# Binding an ICEBs1 transcriptional regulator with a minibinder

The target is the Xre-family transcriptional regulator of the ICEBs1 mobile element from Brochothrix thermosphacta.

Target sequence: MQLSFGKKLKRLRQNKEISQKELGKILNTTQSSIGRYEKDQGVPDLDTLRLIADYFKVSIDSLIDRDTSKDNSNELRETIEESIKELEDEETLLFMKNGEIDEETTRLLKVAIKNGVKVVNELKKKD

Starting binder: SPFLKALGRLAKSSKNPLVAVDIAIIYALAAVAAPISEGEKHIREIESIIDKVESKPLDGLSKKDRRRYRKKLRLLKKLHRLFKQYVASN

Structure prediction before any mutation:
């Protein structure tokens, strides 16, 4: 299921725990405009889209492209794979063994890496 | 989740920035695997972890380790951005 621009904006705002009024101030627009955008009752102009993208640290394409969910899933999967590879570096494991990290934490890290592999496998199935 | 809370505390408290960024990446990986309903909470925590990791001095790192740190920090920020987009799309 693909989220609309309005639903994406609302989720990003709620993640920052700010009101529509506060976001309006940040974006140099009104609370009413934010409300309309979140209900999919209008799309902001390019300048406002740029402000949204900059503030939330997301791309404009991710905000407005209804089909970007598959591309985002692919990029997320690839980035997870790269991250796991970097963590499996022998030098990283040496830092873990040399007393920076206790044994319980080492178990947690191994579980987290295994869970990352599971996420990658689930994303591959959706392709 | 007790595991994510422990990872977050460890990433923020680690004195070695290269270790801190590794733990932060592992936090992000675990957060991506967690239920989507918790995604917004984890997005905020990753942001806090990144801020803390970036505040750590690099003076004790070799040139090689500074390159590794910067590469891993770039990966962490990319994971954070993509996770935000993933949560926003679902």
């Amino acid at each position: 299921m693909q989220l609309s621009f309005g639903k994406k904006l609302k989720r990003l705002r709620q993640n920052k725990e700010i009101s529509q009024k506060e976001l309006g101030k940040i974006l140099n627009t009104t609370q009413s405009s934010i409300g309309r955008y979140e209900k999919d009752q209008g799309v902001p102009d390019l300048d406002t889209l740029r402000l949204i993208a900059d503030y939330f640290k997301v791309s404009i394409d991710s905000l407005i492209d209804r089909d970007t969910s598959k591309d985002n899933s692919n990029e997320l999967r690839e980035t997870i794979e790269e991250s796991i590879k970097e963590l499996e570096d022998e030098e990283t494991l040496l830092f873990m063994k040399n007393g920076e990290i206790d044994e319980e934490t080492t178990r947690l890290l191994k579980v987290a890496i295994k869970n990352g592999v599971k996420v990658v496998n689930e994303l591959k199935k959706k392709d | 989740s007790p595991f994510l809370k422990a990872l977050g505390r460890l990433a923020k408290s680690s004195k070695n920035p290269l270790v801190a960024v590794d733990i932060a990446i592992i936090y992000a990986l675990a957060a991506v695997a967690a239920p989507i309903s918790e995604g917004e909470k984890h997005i905020r925590e990753i942001e806090s972890i990144i801020d803390k990791v970036e505040s750590k001095p690099l003076d004790g790192l070799s040139k090689k380790d500074r390159r590794r740190y910067r590469k891993k920090l770039r990966l962490l920020k990319k994971l954070h951005r993509l996770f935000k987009q993933y949560v926003a799309s679902n």

All structures and binding effects described here come from computation, not measurement.

## Helix 4 and the nonpolar face of helix 2

Problem, round 1: What does K84->E, a charge reversal in binder helix 4, do to the starting design?

Solution: Predicted binding is about the same, so the starting design remains the current lead. Binder K84 donates a hydrogen bond to the backbone of target F56, whereas glutamate only grazes target K16 and F56. That bond appears dispensable.

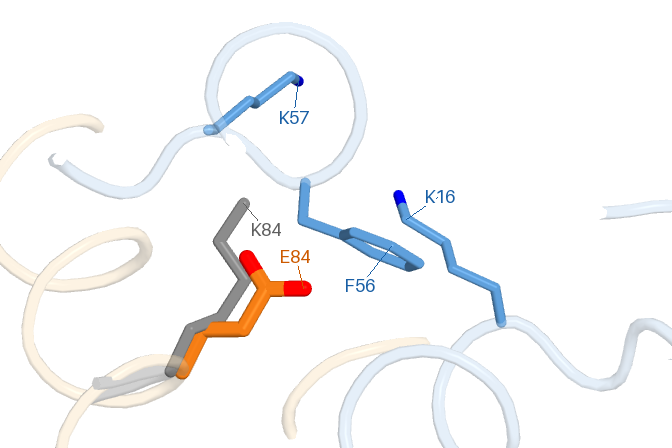
K84->E near target K16, F56 and K57, with the old side chain gray, the new one orange and target residues blue. Only one of the repeated predictions is pictured each time, with dashes for its possible hydrogen bonds; some don't hold up in repeat predictions, and the text doesn't count them.

Problem, round 2: How do L29->R, I43->L and L82->Y, in binder helices 2, 3 and 4, fare together?

Solution: They bring a large predicted loss and are dropped. Originally, binder L29 rests against target I80 and S83, binder I43 against target N15, and binder L82 against target E75, L76 and T79. The variant cannot be placed reliably. Burying arginine's charge beside target I80 is one possible cause.

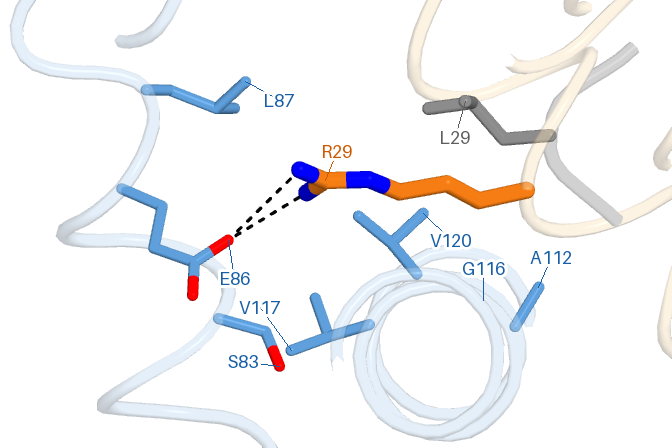
L29->R with target S83, L87, A112 and G116.

Problem, round 3: What follows from F3->M in binder helix 1, with V19->L and A30->N in helix 2?

Solution: The variant is predicted to bind more tightly and becomes the current lead. The flexible methionine keeps phenylalanine's contact with target L108 and also reaches V111 and A112. Leucine, longer than valine, meets target I101 as well as F95. Where alanine only grazes target A112, asparagine hydrogen bonds to its backbone and to target N115. Any of these may contribute.

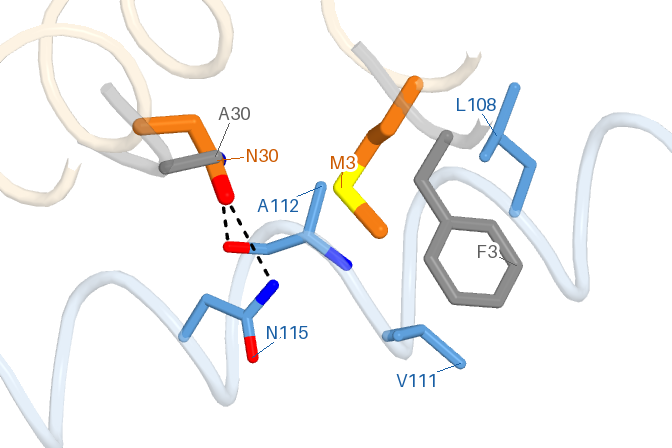
F3->M and A30->N with target L108, V111, A112 and N115.

Problem, round 4: What happens with I23->M and A33->L in binder helix 2, plus L75->F in helix 4?

Solution: The modelled interface deteriorates sharply, and the current lead stays. In the lead, binder I23 meets target L109, binder A33 skims target V119, and binder L75 lies along target E82 and E86. Added bulk might crowd the helices, but the variant's placement is too uncertain to tell.

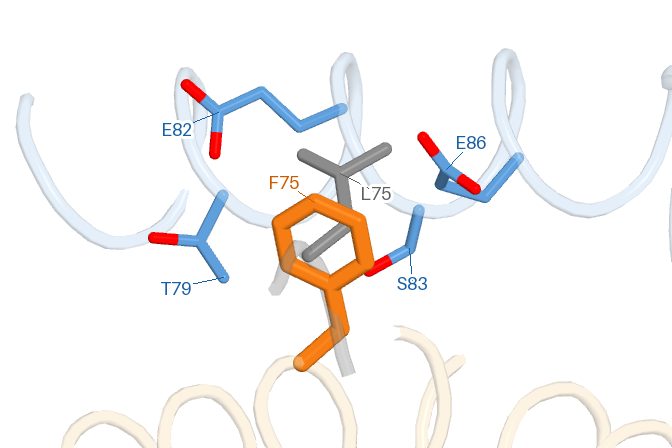
L75->F with target T79, E82, S83 and E86.

## The binder's C-terminal end and its neighbours

Problem, round 5: What do A33->G in binder helix 2 and S89->N at the end of helix 4 do?

Solution: They give a predicted gain, and both are carried forward. Serine hardly reaches target L3, while asparagine hydrogen bonds to target K8 and rests on S69. Glycine, like alanine, only skims target V119, but neighbouring binder V32 now meets target L76 and I80. The amide may secure the helix end, and losing a methyl may let helix 2 settle closer; their effects cannot be separated.

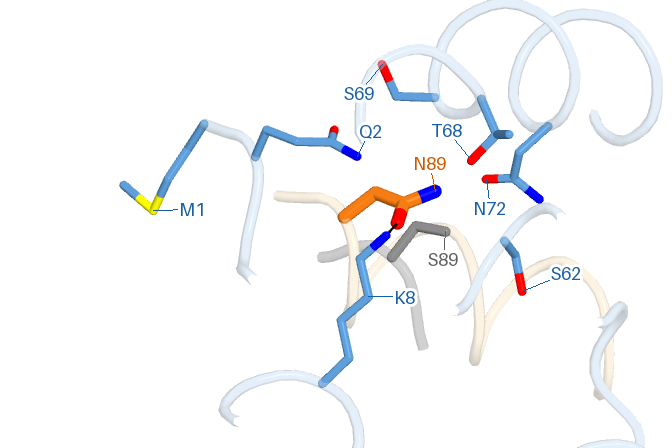
S89->N with target K8, S69 and N72.

Problem, round 6: How does the binder respond to V32->N in helix 2, with N89->D and N90->E at its C terminus?

Solution: It is predicted to bind far more weakly, so none is kept. Binder N32 puts a polar amide against nonpolar target L76 and I80 and lacks valine's contact with target V119. Binder D89 loses the hydrogen bond to target K8, and position 90, already marginal, has no lasting contact. Either of the first two changes could be costly.

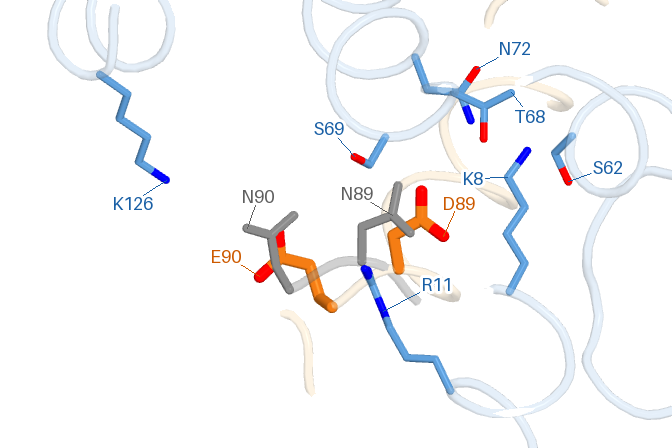
N89->D and N90->E with target K8, R11, S69 and N72.

Problem, round 7: What about L10->S in binder helix 1, with A88->W and N89->R in helix 4?

Solution: A large predicted loss leaves the current lead in place. Serine gives up most of leucine's contact with target T105, and tryptophan finds no stable partner. Arginine loses asparagine's hold on target K8 and S69. Like round 6, this suggests that binder N89 matters, without isolating it.

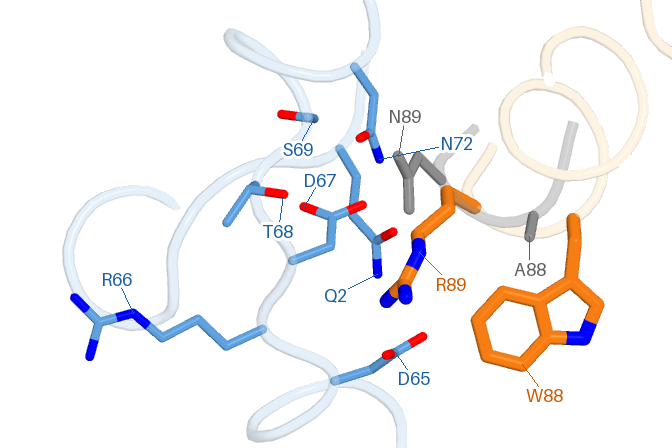
N89->R and A88->W with target Q2, R66, D67 and N72.

Problem, round 8: What does Q85->L in binder helix 4 do alone?

Solution: Predicted binding hardly moves, and glutamine stays. Leucine keeps the packing against target V58 and S62 but cannot hydrogen bond to target N72. That bond may be worth little, or new contacts elsewhere, such as binder D22 with target T92, may offset it.

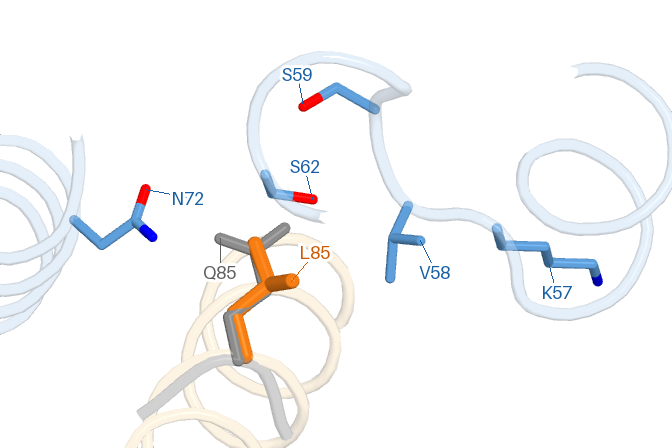
Q85->L with target V58, S62 and N72.

Problem, round 9: How do L75->I and L82->I, both in binder helix 4, compare with the leucines?

Solution: The variant is predicted to bind more weakly and is set aside. Both isoleucines keep the leucines' packing partners, and binder I75 adds target S83. However, the backbone hydrogen bond between binder position 82 and target N72 disappears, as does binder K78's salt bridge to target E75, which shifts to target E82. Branching next to the backbone may alter how this helix sits.

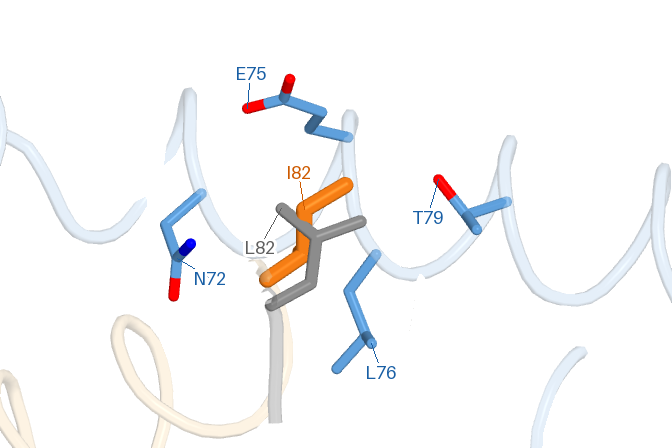
L82->I with target N72, E75, L76 and T79.

Problem, round 10: What is the effect of A88->E near the end of binder helix 4?

Solution: The modelled interface holds level, and alanine is retained. Alanine lightly brushes target L3, K8 and R11, and glutamate brushes only the arginine. No salt bridge forms, so a nearby opposite charge does not guarantee a pairing.

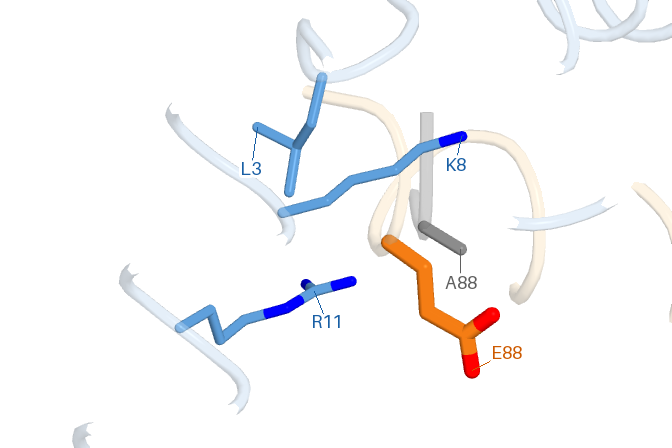
A88->E with target L3, K8 and R11.

## Helices 1 and 2 along the nonpolar surface

Problem, round 11: What does L19->I do near the start of binder helix 2?

Solution: There is no clear predicted change, so leucine stays. Isoleucine trades contact with target E100 for F95 and I101. These partners look better matched to a nonpolar side chain, yet the site seems to accept either shape.

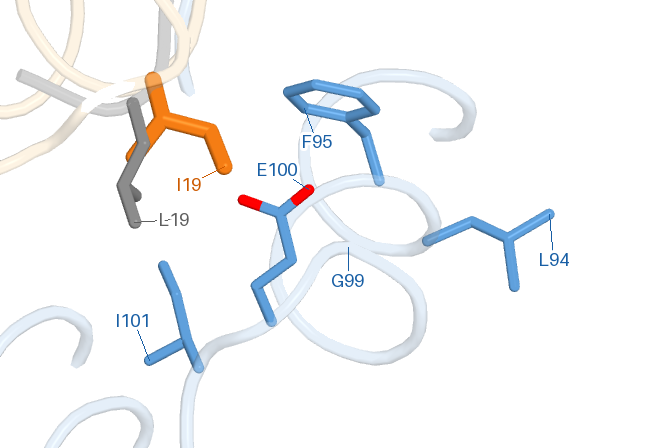
L19->I with target F95, E100 and I101.

Problem, round 12: What does the same substitution, L29->I, do farther along binder helix 2?

Solution: The modelled interface improves, making this variant the current lead. Both side chains sit against target I80 and G116, while binder M3 loses target L108 and V111, so the contacts do not explain the result. Isoleucine may better fit the surface around the target glycine, which has no side chain.

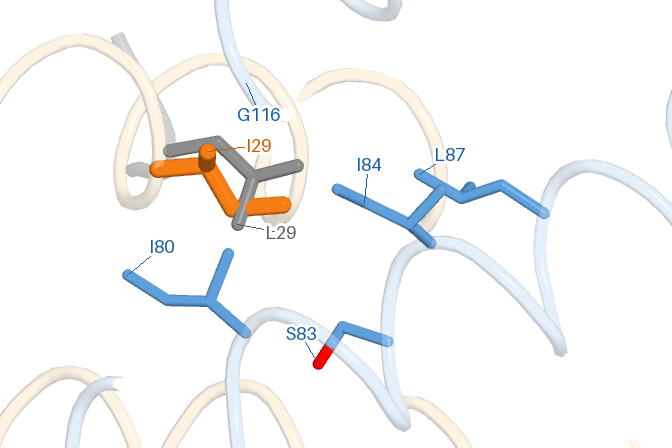
L29->I with target I80, I84, L87 and G116.

Problem, round 13: What comes of L10->W in binder helix 1 with N30->Q in helix 2?

Solution: The result is a predicted loss, and neither mutation is kept. Tryptophan still meets target T105, and glutamine still hydrogen bonds to the backbone of target A112. Elsewhere, binder L7 loses target A112 and binder I23 loses target L109, suggesting that one or both larger side chains prop the surfaces apart.

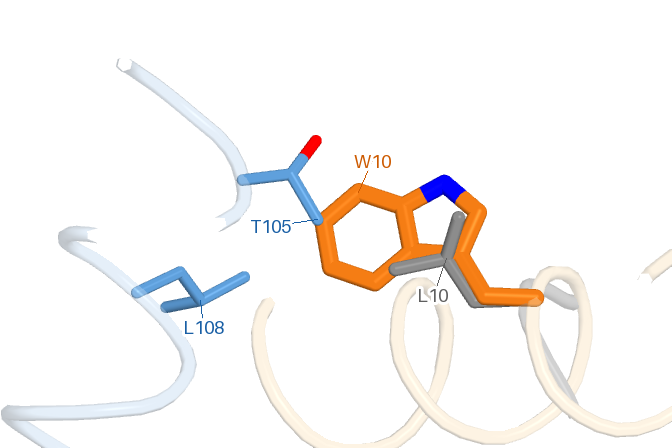
L10->W with target T105 and L108, the old binder laid onto the new pose.

## The acidic edge and adjoining contacts

Problem, round 14: How do L75->R, F83->Y and Q85->R, all in binder helix 4, fare?

Solution: Predicted binding is essentially unchanged, and the current lead stands. Binder R75 turns packing against target E82 and E86 into salt bridges. Binder R85 swaps a hydrogen bond to target N72 for salt bridges to target D65 and D67. Either ring at binder position 83 merely skims target L76. The cost of taking charges out of water, or binder R68's lost bridge to target E90, may cancel the new pairings.

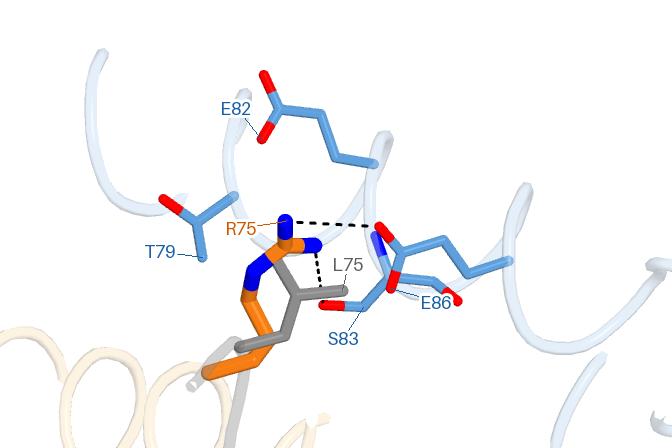
L75->R with target E82, S83 and E86.

Problem, round 15: What happens with L18->F in binder helix 2, plus R68->D and K78->L in helix 4?

Solution: The variant is predicted to bind much more weakly and is discarded. In the current lead, binder R68 and K78 form salt bridges to target E90 and E75 respectively, while binder L18 has no regular partner. No dependable complex emerges for the variant. Removing positive charges and adding a negative one beside an acidic surface is a plausible cause.

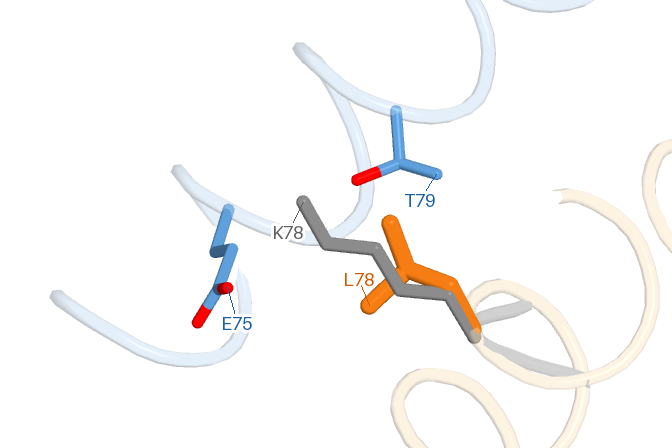
K78->L with target E75 and T79, the variant laid onto the earlier design's pose.

Problem, round 16: What do N16->T in a binder loop, I29->L in helix 2 and F83->N in helix 4 do together?

Solution: The modelled interface deteriorates, so the current lead is retained. Threonine loses asparagine's hydrogen bond to target E100, and binder position 83 loses its faint contact with target L76. Binder L29 keeps target I80 but meets S83 instead of G116. Undoing round 12 probably explains part of the loss.

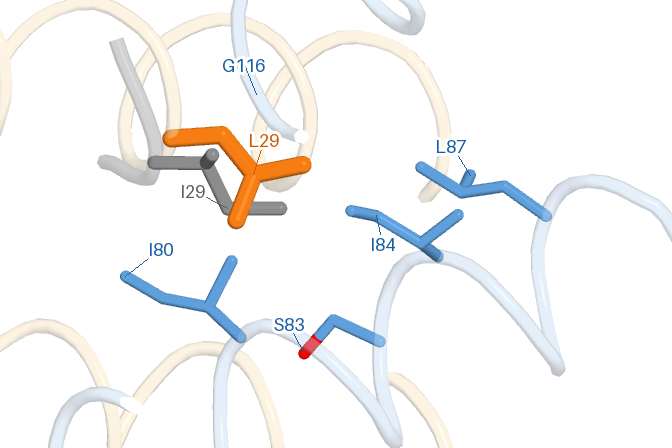
I29->L with target I80, S83 and G116.

Problem, round 17: How do L7->E, R44->M and L79->Y, in binder helices 1, 3 and 4, affect the design?

Solution: The predicted loss is large, and all are dropped. Glutamate nearly loses leucine's contact with target A112. Methionine gives up arginine's packing on target N15 and salt bridge to E17. Tyrosine keeps target T79 and I80 and adds L76, though its bulk could be a burden. Binder salt bridges to target E90 also vanish, leaving several possible causes.

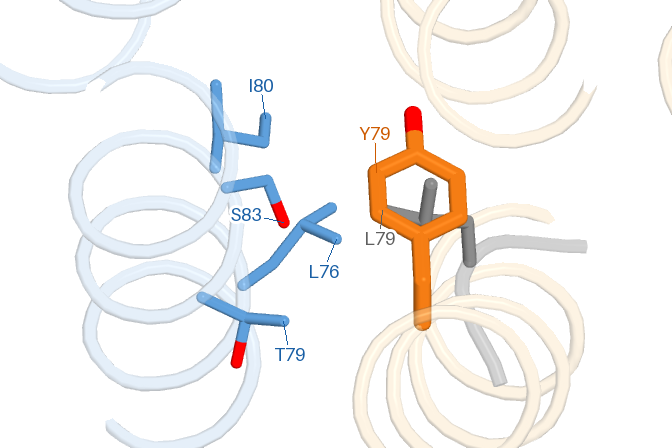
L79->Y with target L76, T79 and I80.

Problem, round 18: What does L19->I do now that binder helix 2 carries I29?

Solution: Predicted binding again stays level, and leucine remains. Isoleucine keeps target I101 and exchanges L94 for E100. Meanwhile, binder R68 switches its salt bridge from target E90 to E91, which suggests this acidic edge offers alternative partners.

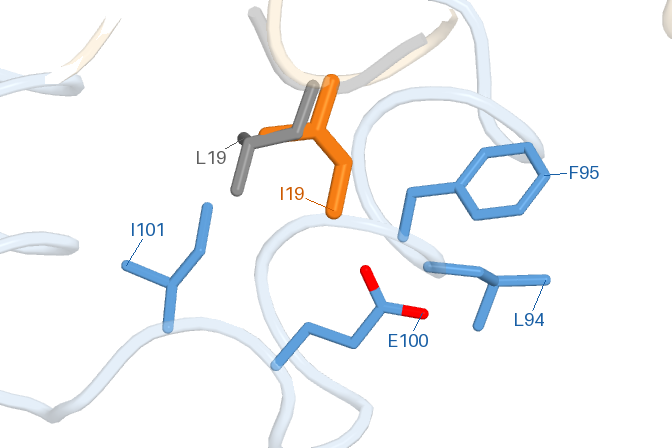
L19->I with target L94, E100 and I101.

Problem, round 19: What does D22->N, which removes a charge from binder helix 2, do?

Solution: It makes little predicted difference and is not adopted. Aspartate lies against target L87 and L94, and the similarly shaped asparagine keeps only the former. The aspartate makes no salt bridge to the target, and its charge seems unimportant here.

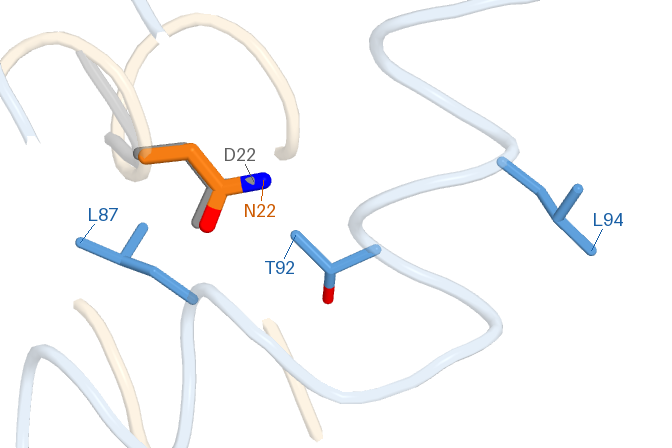
D22->N with target L87, T92 and L94.

## The whole interface

The best design is the lead from round 12, carrying F3->M, V19->L, L29->I, A30->N, A33->G and S89->N. It is predicted to bind far more tightly than the starting design, and its interface is modelled with confidence.

Final binder: SPMLKALGRLAKSSKNPLLAVDIAIIYAINAVGAPISEGEKHIREIESIIDKVESKPLDGLSKKDRRRYRKKLRLLKKLHRLFKQYVANN

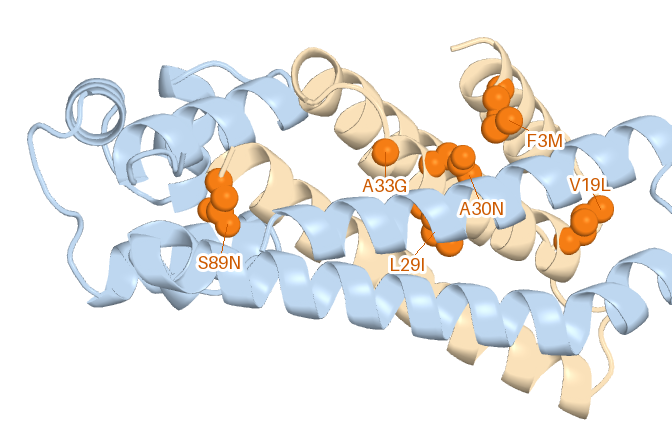
The final complex, with the target pale blue, the binder pale orange and side chains that differ from the start as orange spheres.

The predictions favor a closely fitted nonpolar centre. Binder I23, I26, I29 and V32 cover a surface that includes target L76, I80, L87, L109, I113 and G116, flanked by binder M3, L7, L10, L79 and L82. Isoleucine over leucine at binder position 29 is the only predicted gain traced to a single mutation. Glycine at 33 is favored as part of a pair.

Around that centre, the predictions favor short amides and complementary charges. Binder N30 bonds to the backbone of target A112, and binder N89 to target K8. Binder R44, R68, K71, K72 and K78 pair with target glutamates, while binder E47 pairs with target K16. Binder positions 19, 22, 84, 85 and 88 each tolerate a substitution without predicted benefit.

The changes to avoid are inferred from combined mutations, so each is tentative. The predictions disfavor designs with charged or polar side chains at binder positions 7, 10, 29 or 32, or extra bulk at 10, 30, 33, 79 or 82. They also disfavor replacing binder N89 with a charged residue, or removing the positive charges that face the target's glutamates.